The target was a protein from Acuticoccus annotated as an integron protein, and the sequence used may represent only one domain of it.

Target sequence: MRRPVAATLAIVLTGLMAAVPPTFGATVTQDDSHDVLIEIGGDASVNACAQSGAVVDAGKDGAVVRRGPSEDYGLLDQLVDGTSVFVCATEGSWLAVVYGSGDCGVSEPWPEKKTYNGPCLSGWLPASRVKIIAG

Starting binder, a 79-residue minibinder: QPLFDISQLSPEEQEEFKRLMQKQKNTRQNIYNLAEAQGREPDEEEIAELLERQSGIRLDDPEFDENQQRLEALERQQQ

Here is the predicted structure of the unmutated complex.
Amino acid sequence: MRRPVAATLAIVLTGLMAAVPPTFGATVTQDDSHDVLIEIGGDASVNACAQSGAVVDAGKDGAVVRRGPSEDYGLLDQLVDGTSVFVCATEGSWLAVVYGSGDCGVSEPWPEKKTYNGPCLSGWLPASRVKIIAG
Amino acid sequence: QPLFDISQLSPEEQEEFKRLMQKQKNTRQNIYNLAEAQGREPDEEEIAELLERQSGIRLDDPEFDENQQRLEALERQQQ
Repeated sequence: MRRPVAATLAIVLTGLMAAVPPTFGATVTQDDSHDVLIEIGGDASVNACAQSGAVVDAGKDGAVVRRGPSEDYGLLDQLVDGTSVFVCATEGSWLAVVYGSGDCGVSEPWPEKKTYNGPCLSGWLPASRVKIIAG
Repeated sequence: QPLFDISQLSPEEQEEFKRLMQKQKNTRQNIYNLAEAQGREPDEEEIAELLERQSGIRLDDPEFDENQQRLEALERQQQ
């Protein structure tokens, strides 16, 4: 026997508030628009971001910057070919990058490993979309 | 009502505002660059949504624009 659409049996599931898709027009986006928390530094003898590179092979849709180091993480940004990036860490085939104009504050050593909280943007890019230029 | 005067901020608060303003400029530049590569015009709502997604900054806050202008003026005085 089929129940009415607006009030699905999902209400029977304590702690499972929406076993069905969100209600149209009332969808609550739980995703954060916040920057990815990138921990960099921790070696006083090298810059916090020891390499730099440029985005390559981005296509018209851009190279996808994600909140974490896999395709399972949400999209954060899309970068065009030639975008300069600082490369700050590697996780598998993904690079933690810091990018943007102005002083990002990552071309100096950070003795303690900490979250990037500077004026530039940050996130994770596939290594295949970055050509290392220096470092 | 007196407007928020960034010259009255502590040094730490001034640095925070500078950080946020620079992040906004970077977000705008990225959106403009992407739109140009795609052959389309950038959309101000797209910029606002991305900025909130990346940093929690709301572009519809009038204090934000005024503080940006004042901070830029203070930086010019230091040159």

The site comprised a strand surface, including target Leu76, Asp77, Gln78 and Leu121, and the loops around target Lys60, Ser101 and Pro119. The starting binder met it mainly with its first helix, supported by Leu50 and Gln54 on the second. All structures and outcomes described here were computed, and none was tested experimentally. Mutations refer to the binder, and each variant was made from and compared with the best design up to that point, called the working design.

When T27V+Q38W was introduced into the starting binder, predicted binding was weakened. On helix 1, Thr27 had only grazed target Leu121, while Gln38 had hydrogen-bonded to the backbone of target Lys60. The variant could not be placed reliably on the target. A bulky tryptophan may have been a poor substitute for the flexible amide, but the two mutations were not separated, and both were dropped.

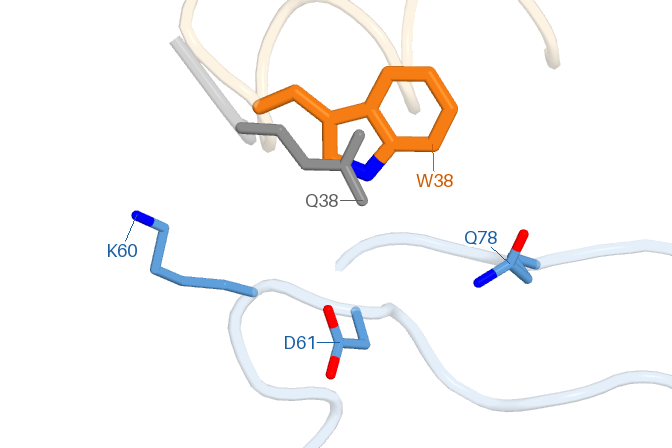
Q38W overlaid near target Lys60, Asp61 and Gln78, with the old side chain gray, the new one orange and target residues blue. In every panel, a dashed line is a polar contact in that particular model; some don't hold up in repeat predictions, and the text doesn't count them.

The S55T variant outperformed the working design in predicted binding and replaced it. Ser55, on helix 2, had brushed target His34, and threonine made no lasting contact. The binder shifted, however, so that its Lys23 hydrogen-bonded to the backbone of target Gly118 and its Ala37 packed against target Val80. The benefit therefore appeared indirect, perhaps arising from how the branched side chain seated the helices.

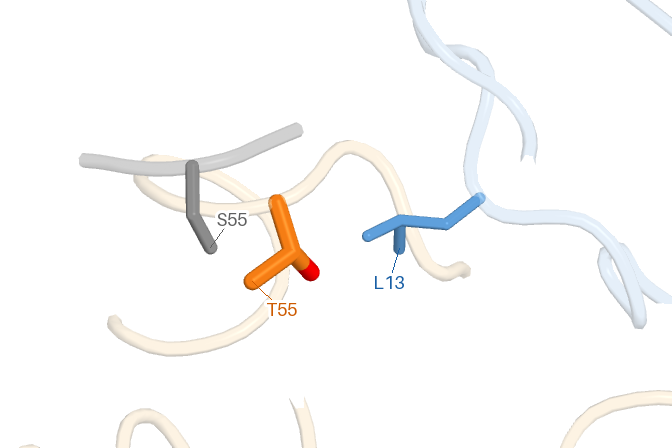
S55T shown in an overlay with target Leu13.

The K23N+Q38R form was predicted to grip the target far less tightly and was discarded. Lys23 had hydrogen-bonded to the backbone of the target's Gly118–Cys120 loop, and Gln38 to that of target Lys60. With both replaced, no dependable binding mode emerged. Asparagine may have been too short to reach the loop, and arginine may have been repelled by Lys60, so either mutation could have been responsible.

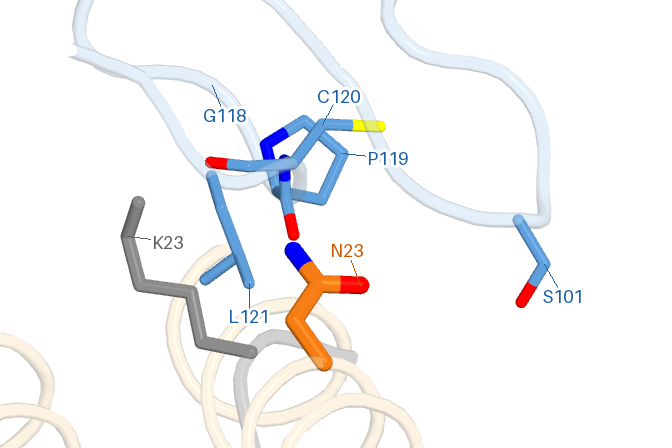
K23N overlaid near target Ser101 and the Gly118–Leu121 segment.

Introducing L50R improved predicted binding, and the mutation was kept. Leu50 on helix 2 had rested against target Asp77, placing a hydrocarbon beside a carboxylate. Arginine preserved that packing while adding a salt bridge to Asp77 and a hydrogen bond to target Gln78. As the binder repositioned, its Gln54 gained hydrogen bonds to target Asp77 and the Leu76 backbone, while its Lys23 and Asn26 lost bonds to the Gly118–Cys120 backbone. Better charge complementarity at the strand apparently outweighed those losses.

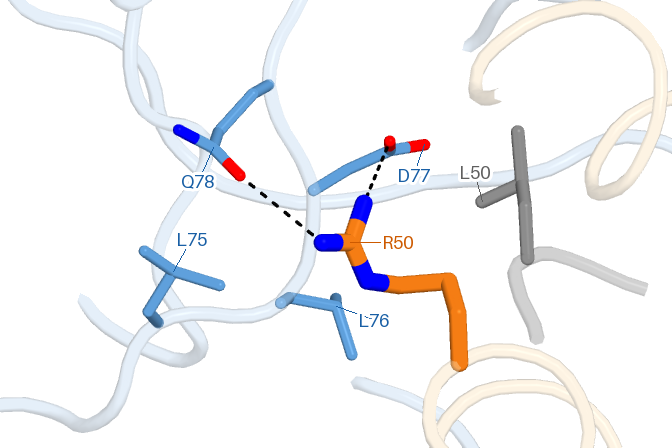
L50R beside target Leu75, Leu76, Asp77 and Gln78.

The R19Q+R70K variant paralleled the working design in predicted binding and was not adopted. On helix 1, Gln19 lost the arginine's hydrogen bond to the backbone of target Asn117 but still packed on target Gly118 and Pro119 in a shifted pose. Position 70, on helix 3, had no regular contact with either side chain. The Asn117 bond thus seemed dispensable.

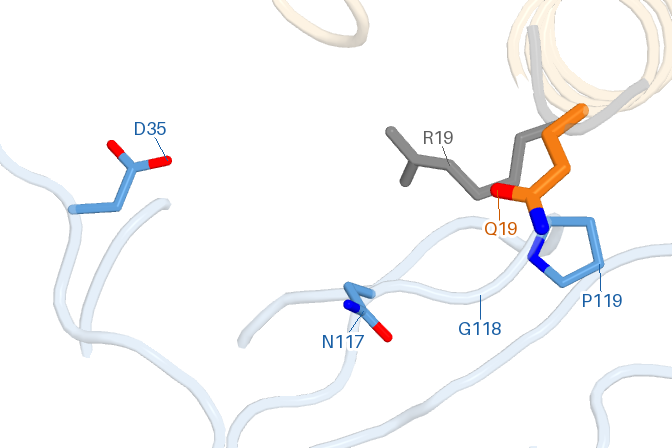
R19Q near target Asp35, Asn117, Gly118 and Pro119.

The Q22E form was expected to hold the target about as tightly as the working design, which stayed in place. Gln22 on helix 1 had hydrogen-bonded to the backbone of target Ser101 and packed on target Pro119. Glutamate, similar in shape but lacking the amide donor, kept only the packing as the pose moved. That bond evidently contributed little here.

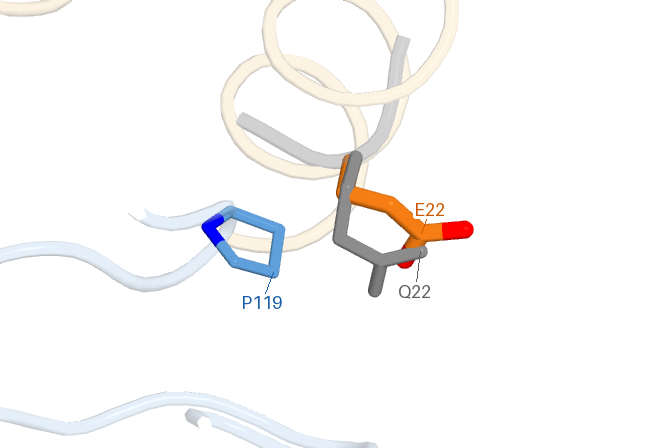
Q22E shown in an overlay with target Pro119.

When E63N was introduced, predicted binding was essentially unchanged. Glu63 on helix 3 had made no steady contact. In an altered pose, asparagine touched target Val5, and binder Glu52 gained a backbone hydrogen bond with target His34. These peripheral contacts brought no clear advantage, and the mutation was left out.

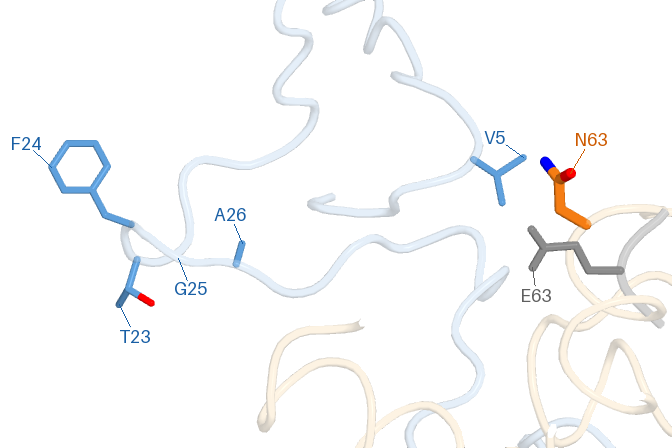
E63N near target Val5 and the Thr23–Ala26 segment.

The R19I+K23D variant fell far short of the working design in predicted binding and was rejected. Arg19 had contacted the target's Asn117–Pro119 loop and Lys23 had packed on target Leu121, but the variant found no credible position on the target. Because position 19 had tolerated glutamine, suspicion fell mainly on Asp23, a short, acidic side chain in a region near target Asp35. A contribution from the branched isoleucine could not be excluded.

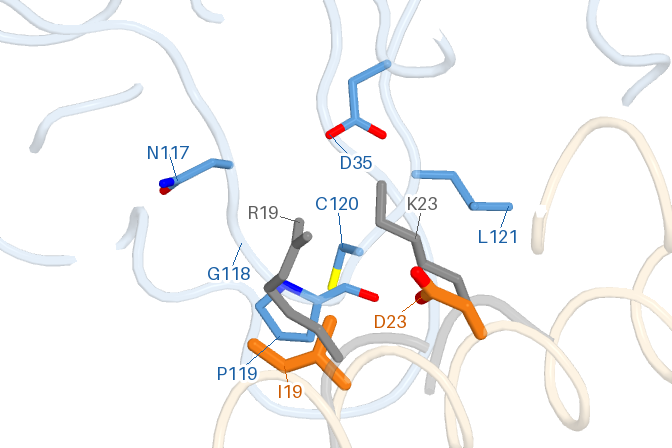
R19I+K23D overlaid near target Asp35 and the Asn117–Leu121 segment.

The F17V+R19E form was modelled as gripping the target just as tightly, and was not carried forward. Neither residue at position 17 on helix 1 contacted the target consistently. The pose moved, and Glu19 gave up the bond to target Asn117 while still lying against target Gly118 and Pro119. Tolerance of a charge reversal suggested that position 19 served mainly as a packing surface.

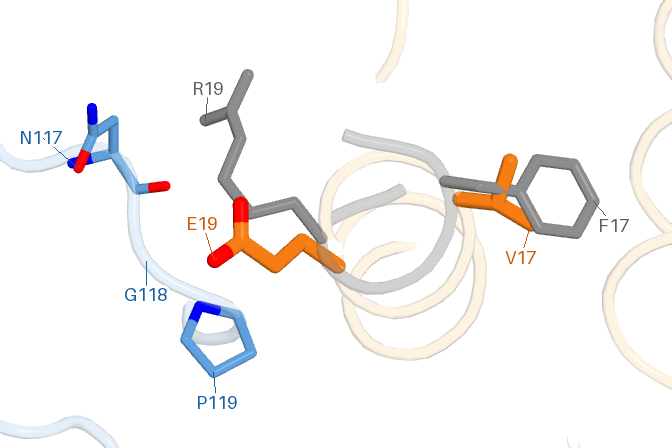
F17V+R19E shown in an overlay with target Asn117, Gly118 and Pro119.

With Q22R+N67Y introduced, predicted binding improved, and both mutations entered the working design. Arg22 retained the glutamine's contacts with target Ser101 and Pro119 and reached farther, packing on target Gly102 and hydrogen-bonding to the backbone of target Asp103. The accompanying shift restored the bond between binder Lys23 and the target Cys120 backbone. Position 67 on helix 3 made no stable contact before or after. Arginine's length and multiple donors offered the likelier explanation, although it was not tested alone.

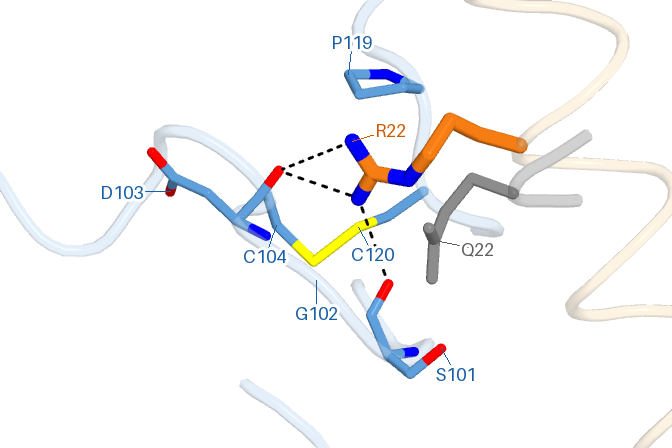
Q22R beside target Ser101, Gly102, Asp103 and Pro119.

The Q24R variant matched the working design in predicted binding and was set aside. Neither glutamine nor arginine at this helix 1 position engaged the target steadily, so the added charge had no evident partner. Binder Leu9 lost its packing on target Phe24, outside the main site, at no apparent cost.

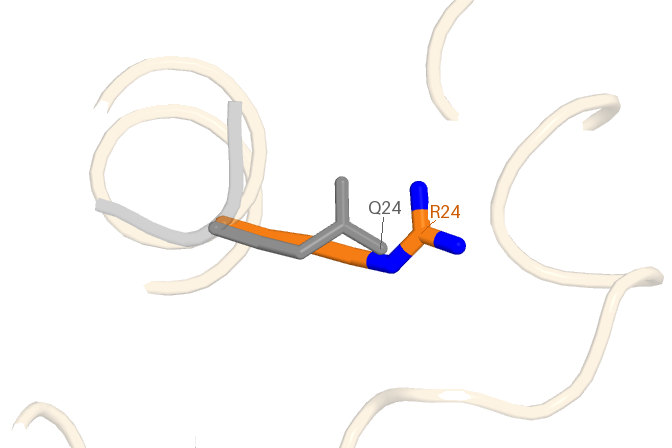
Q24R, with no target residue close enough to be drawn.

The R19K form was predicted to bind just as tightly, leaving the working design unchanged. In this background, Arg19 had formed a salt bridge with target Asp35, hydrogen-bonded to the Gly118 backbone and packed on Gly118 and Pro119. Lysine instead bonded to the backbone of target Asn117 and kept the Pro119 packing. Binder Lys23 traded its bond to target Cys120 for packing on Pro119, and binder Leu9 left target Phe24. The polar partners of position 19 again seemed interchangeable.

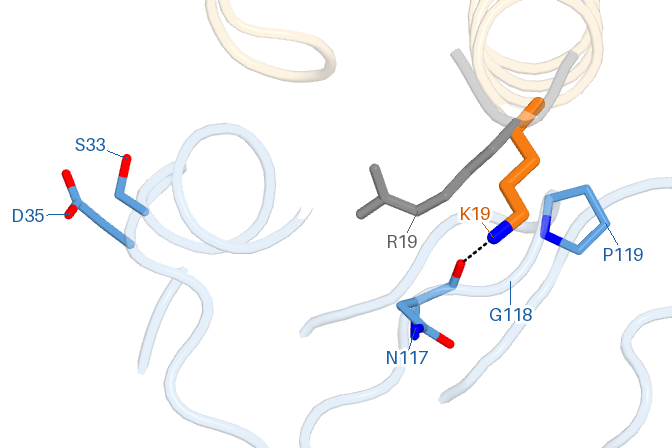
R19K near target Ser33, Asp35 and the Asn117–Pro119 loop.

When I57V+D60S was introduced, predicted binding was improved, and the pair was retained. Both positions lay in the loop after helix 2. Ile57 had packed on target Thr27, a contact the smaller valine lacked, and position 60 had no persistent contact in either form. Binder Gln54 gained packing on target Leu76 and a hydrogen bond to target Tyr99, while binder Lys23 exchanged its Cys120 bond for packing on Pro119. Binder Leu9 and Phe17 lost contact with target Phe24. The altered loop may have let helix 2 settle better on the strands, but neither mutation could be credited individually.

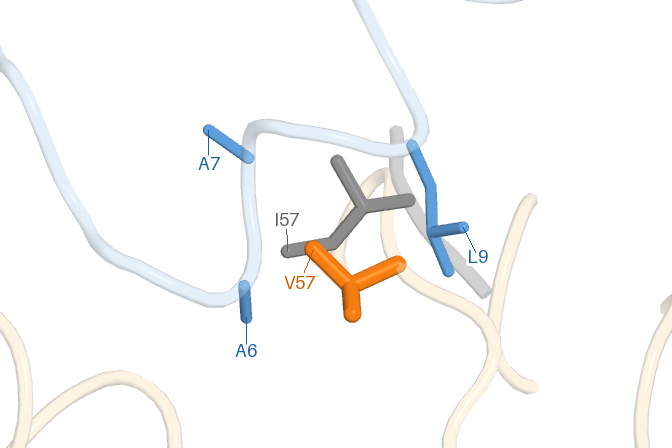
I57V shown in an overlay with target Ala6, Ala7 and Leu9.

The Q24R variant, remade in this new background, underperformed the working design in predicted binding and was dropped. Position 24 still had no steady target contact, but binder Gln54 lost its packing on target Leu76. That loss may have mattered, although the contacts did not show how the mutation caused it. A substitution that had been neutral in one design did not remain so in another.

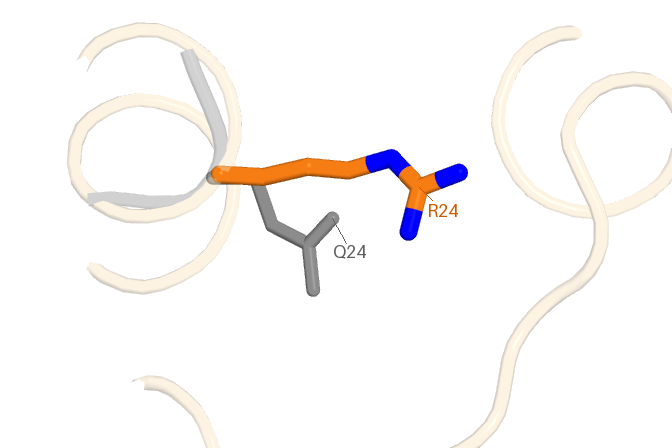
Q24R in this background, with no target residue near enough to be drawn.

The E63Q form was expected to grip the target about equally well and was not kept. Neither side chain contacted the target consistently from helix 3. The pose changed, bringing binder Phe17 and Leu20 against target Phe24 and removing the packing of binder Arg50 on target Asp77, with no clear net effect.

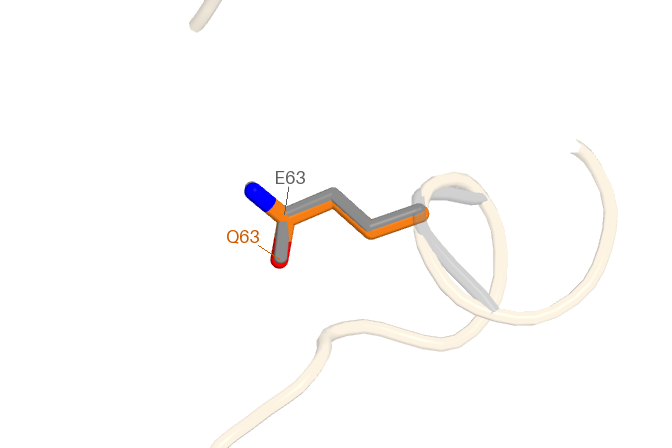
E63Q in an overlay, with no target residue close enough to be drawn.

Introducing R19M+N30Y greatly weakened predicted binding, and the pair was discarded. Asn30, on helix 1, had hydrogen-bonded to target Asp77 and packed on Asp77 and Leu79. Tyrosine lost these contacts and lay instead against target Thr83, Tyr99, Gly100 and Leu121. Met19 kept target Pro119 but lost Gly118. In the displaced pose, binder Arg22 lost its contacts with target Ser101 and Gly102, and binder Lys23 its salt bridge with target Asp35. Given the earlier tolerance at position 19, the large ring at position 30 was the more probable cause, though it was not isolated.

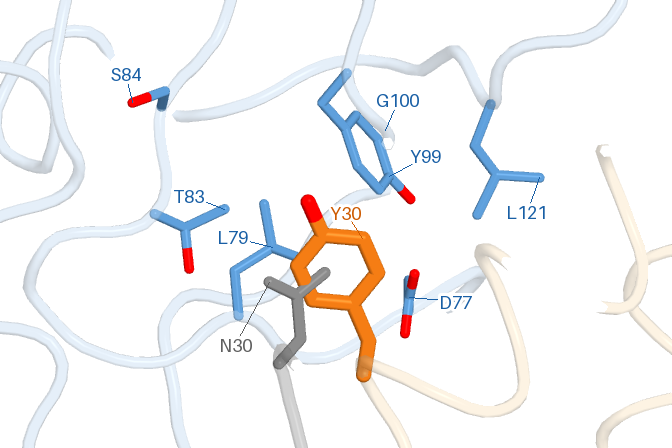
N30Y among target Asp77, Leu79, Thr83, Tyr99, Gly100 and Leu121.

The I6V variant paralleled the working design in predicted binding and was not adopted. Position 6, in the binder's N-terminal loop, made no regular target contact with either residue. The pose shifted, but removing a methyl group there had little consequence.

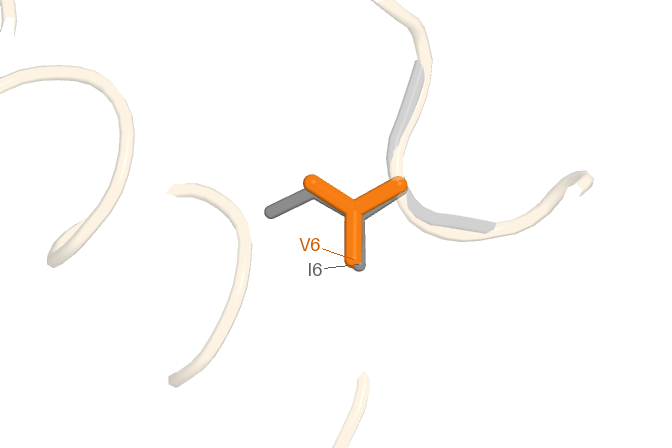
I6V in an overlay, with no target residue near enough to be drawn.

The best design overall carried Q22R+L50R+S55T+I57V+D60S+N67Y. It was predicted to bind far better than the starting binder, and its interface was modelled with confidence.

Final sequence: QPLFDISQLSPEEQEEFKRLMRKQKNTRQNIYNLAEAQGREPDEEEIAERLERQTGVRLSDPEFDEYQQRLEALERQQQ

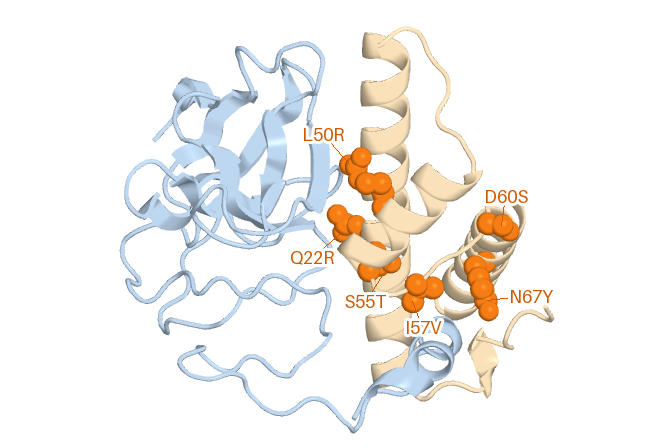
The final complex, with the target pale blue, the binder pale orange and side chains that differ from the start as orange spheres.

Taken together, the predictions favored a binder that presented long basic side chains and polar amides from two helices. On the target's strands, Asp77 was the focus, receiving a salt bridge from binder Arg50 and hydrogen bonds from binder Asn30 and Gln54. Arginine in place of leucine at position 50 was the clearest direct gain. Gln54 also engaged target Leu76, Tyr99 and Leu121. At the target's loops, the predictions favored binder Arg22 reaching the Ser101 and Asp103 backbone, and binder Lys23 packing along Pro119–Leu121 while pairing with Asp35. Binder Asn26 bonded to target Ser101, and Asn33 and Leu34 covered target Val80, but these positions were never varied. Binder Gln38 held the target Lys60 backbone at the far end of helix 1.

Position 19 accepted arginine, lysine, glutamine or glutamate, all of which packed on target Pro119. The predictions argued against short side chains at position 23, a large aromatic at position 30, and tryptophan or arginine at position 38, although each was seen only alongside another mutation. Positions without steady target contact still needed checking in context: Thr55 and the Val57/Ser60 pair were favored, apparently through indirect effects, whereas Arg24 was neutral at best.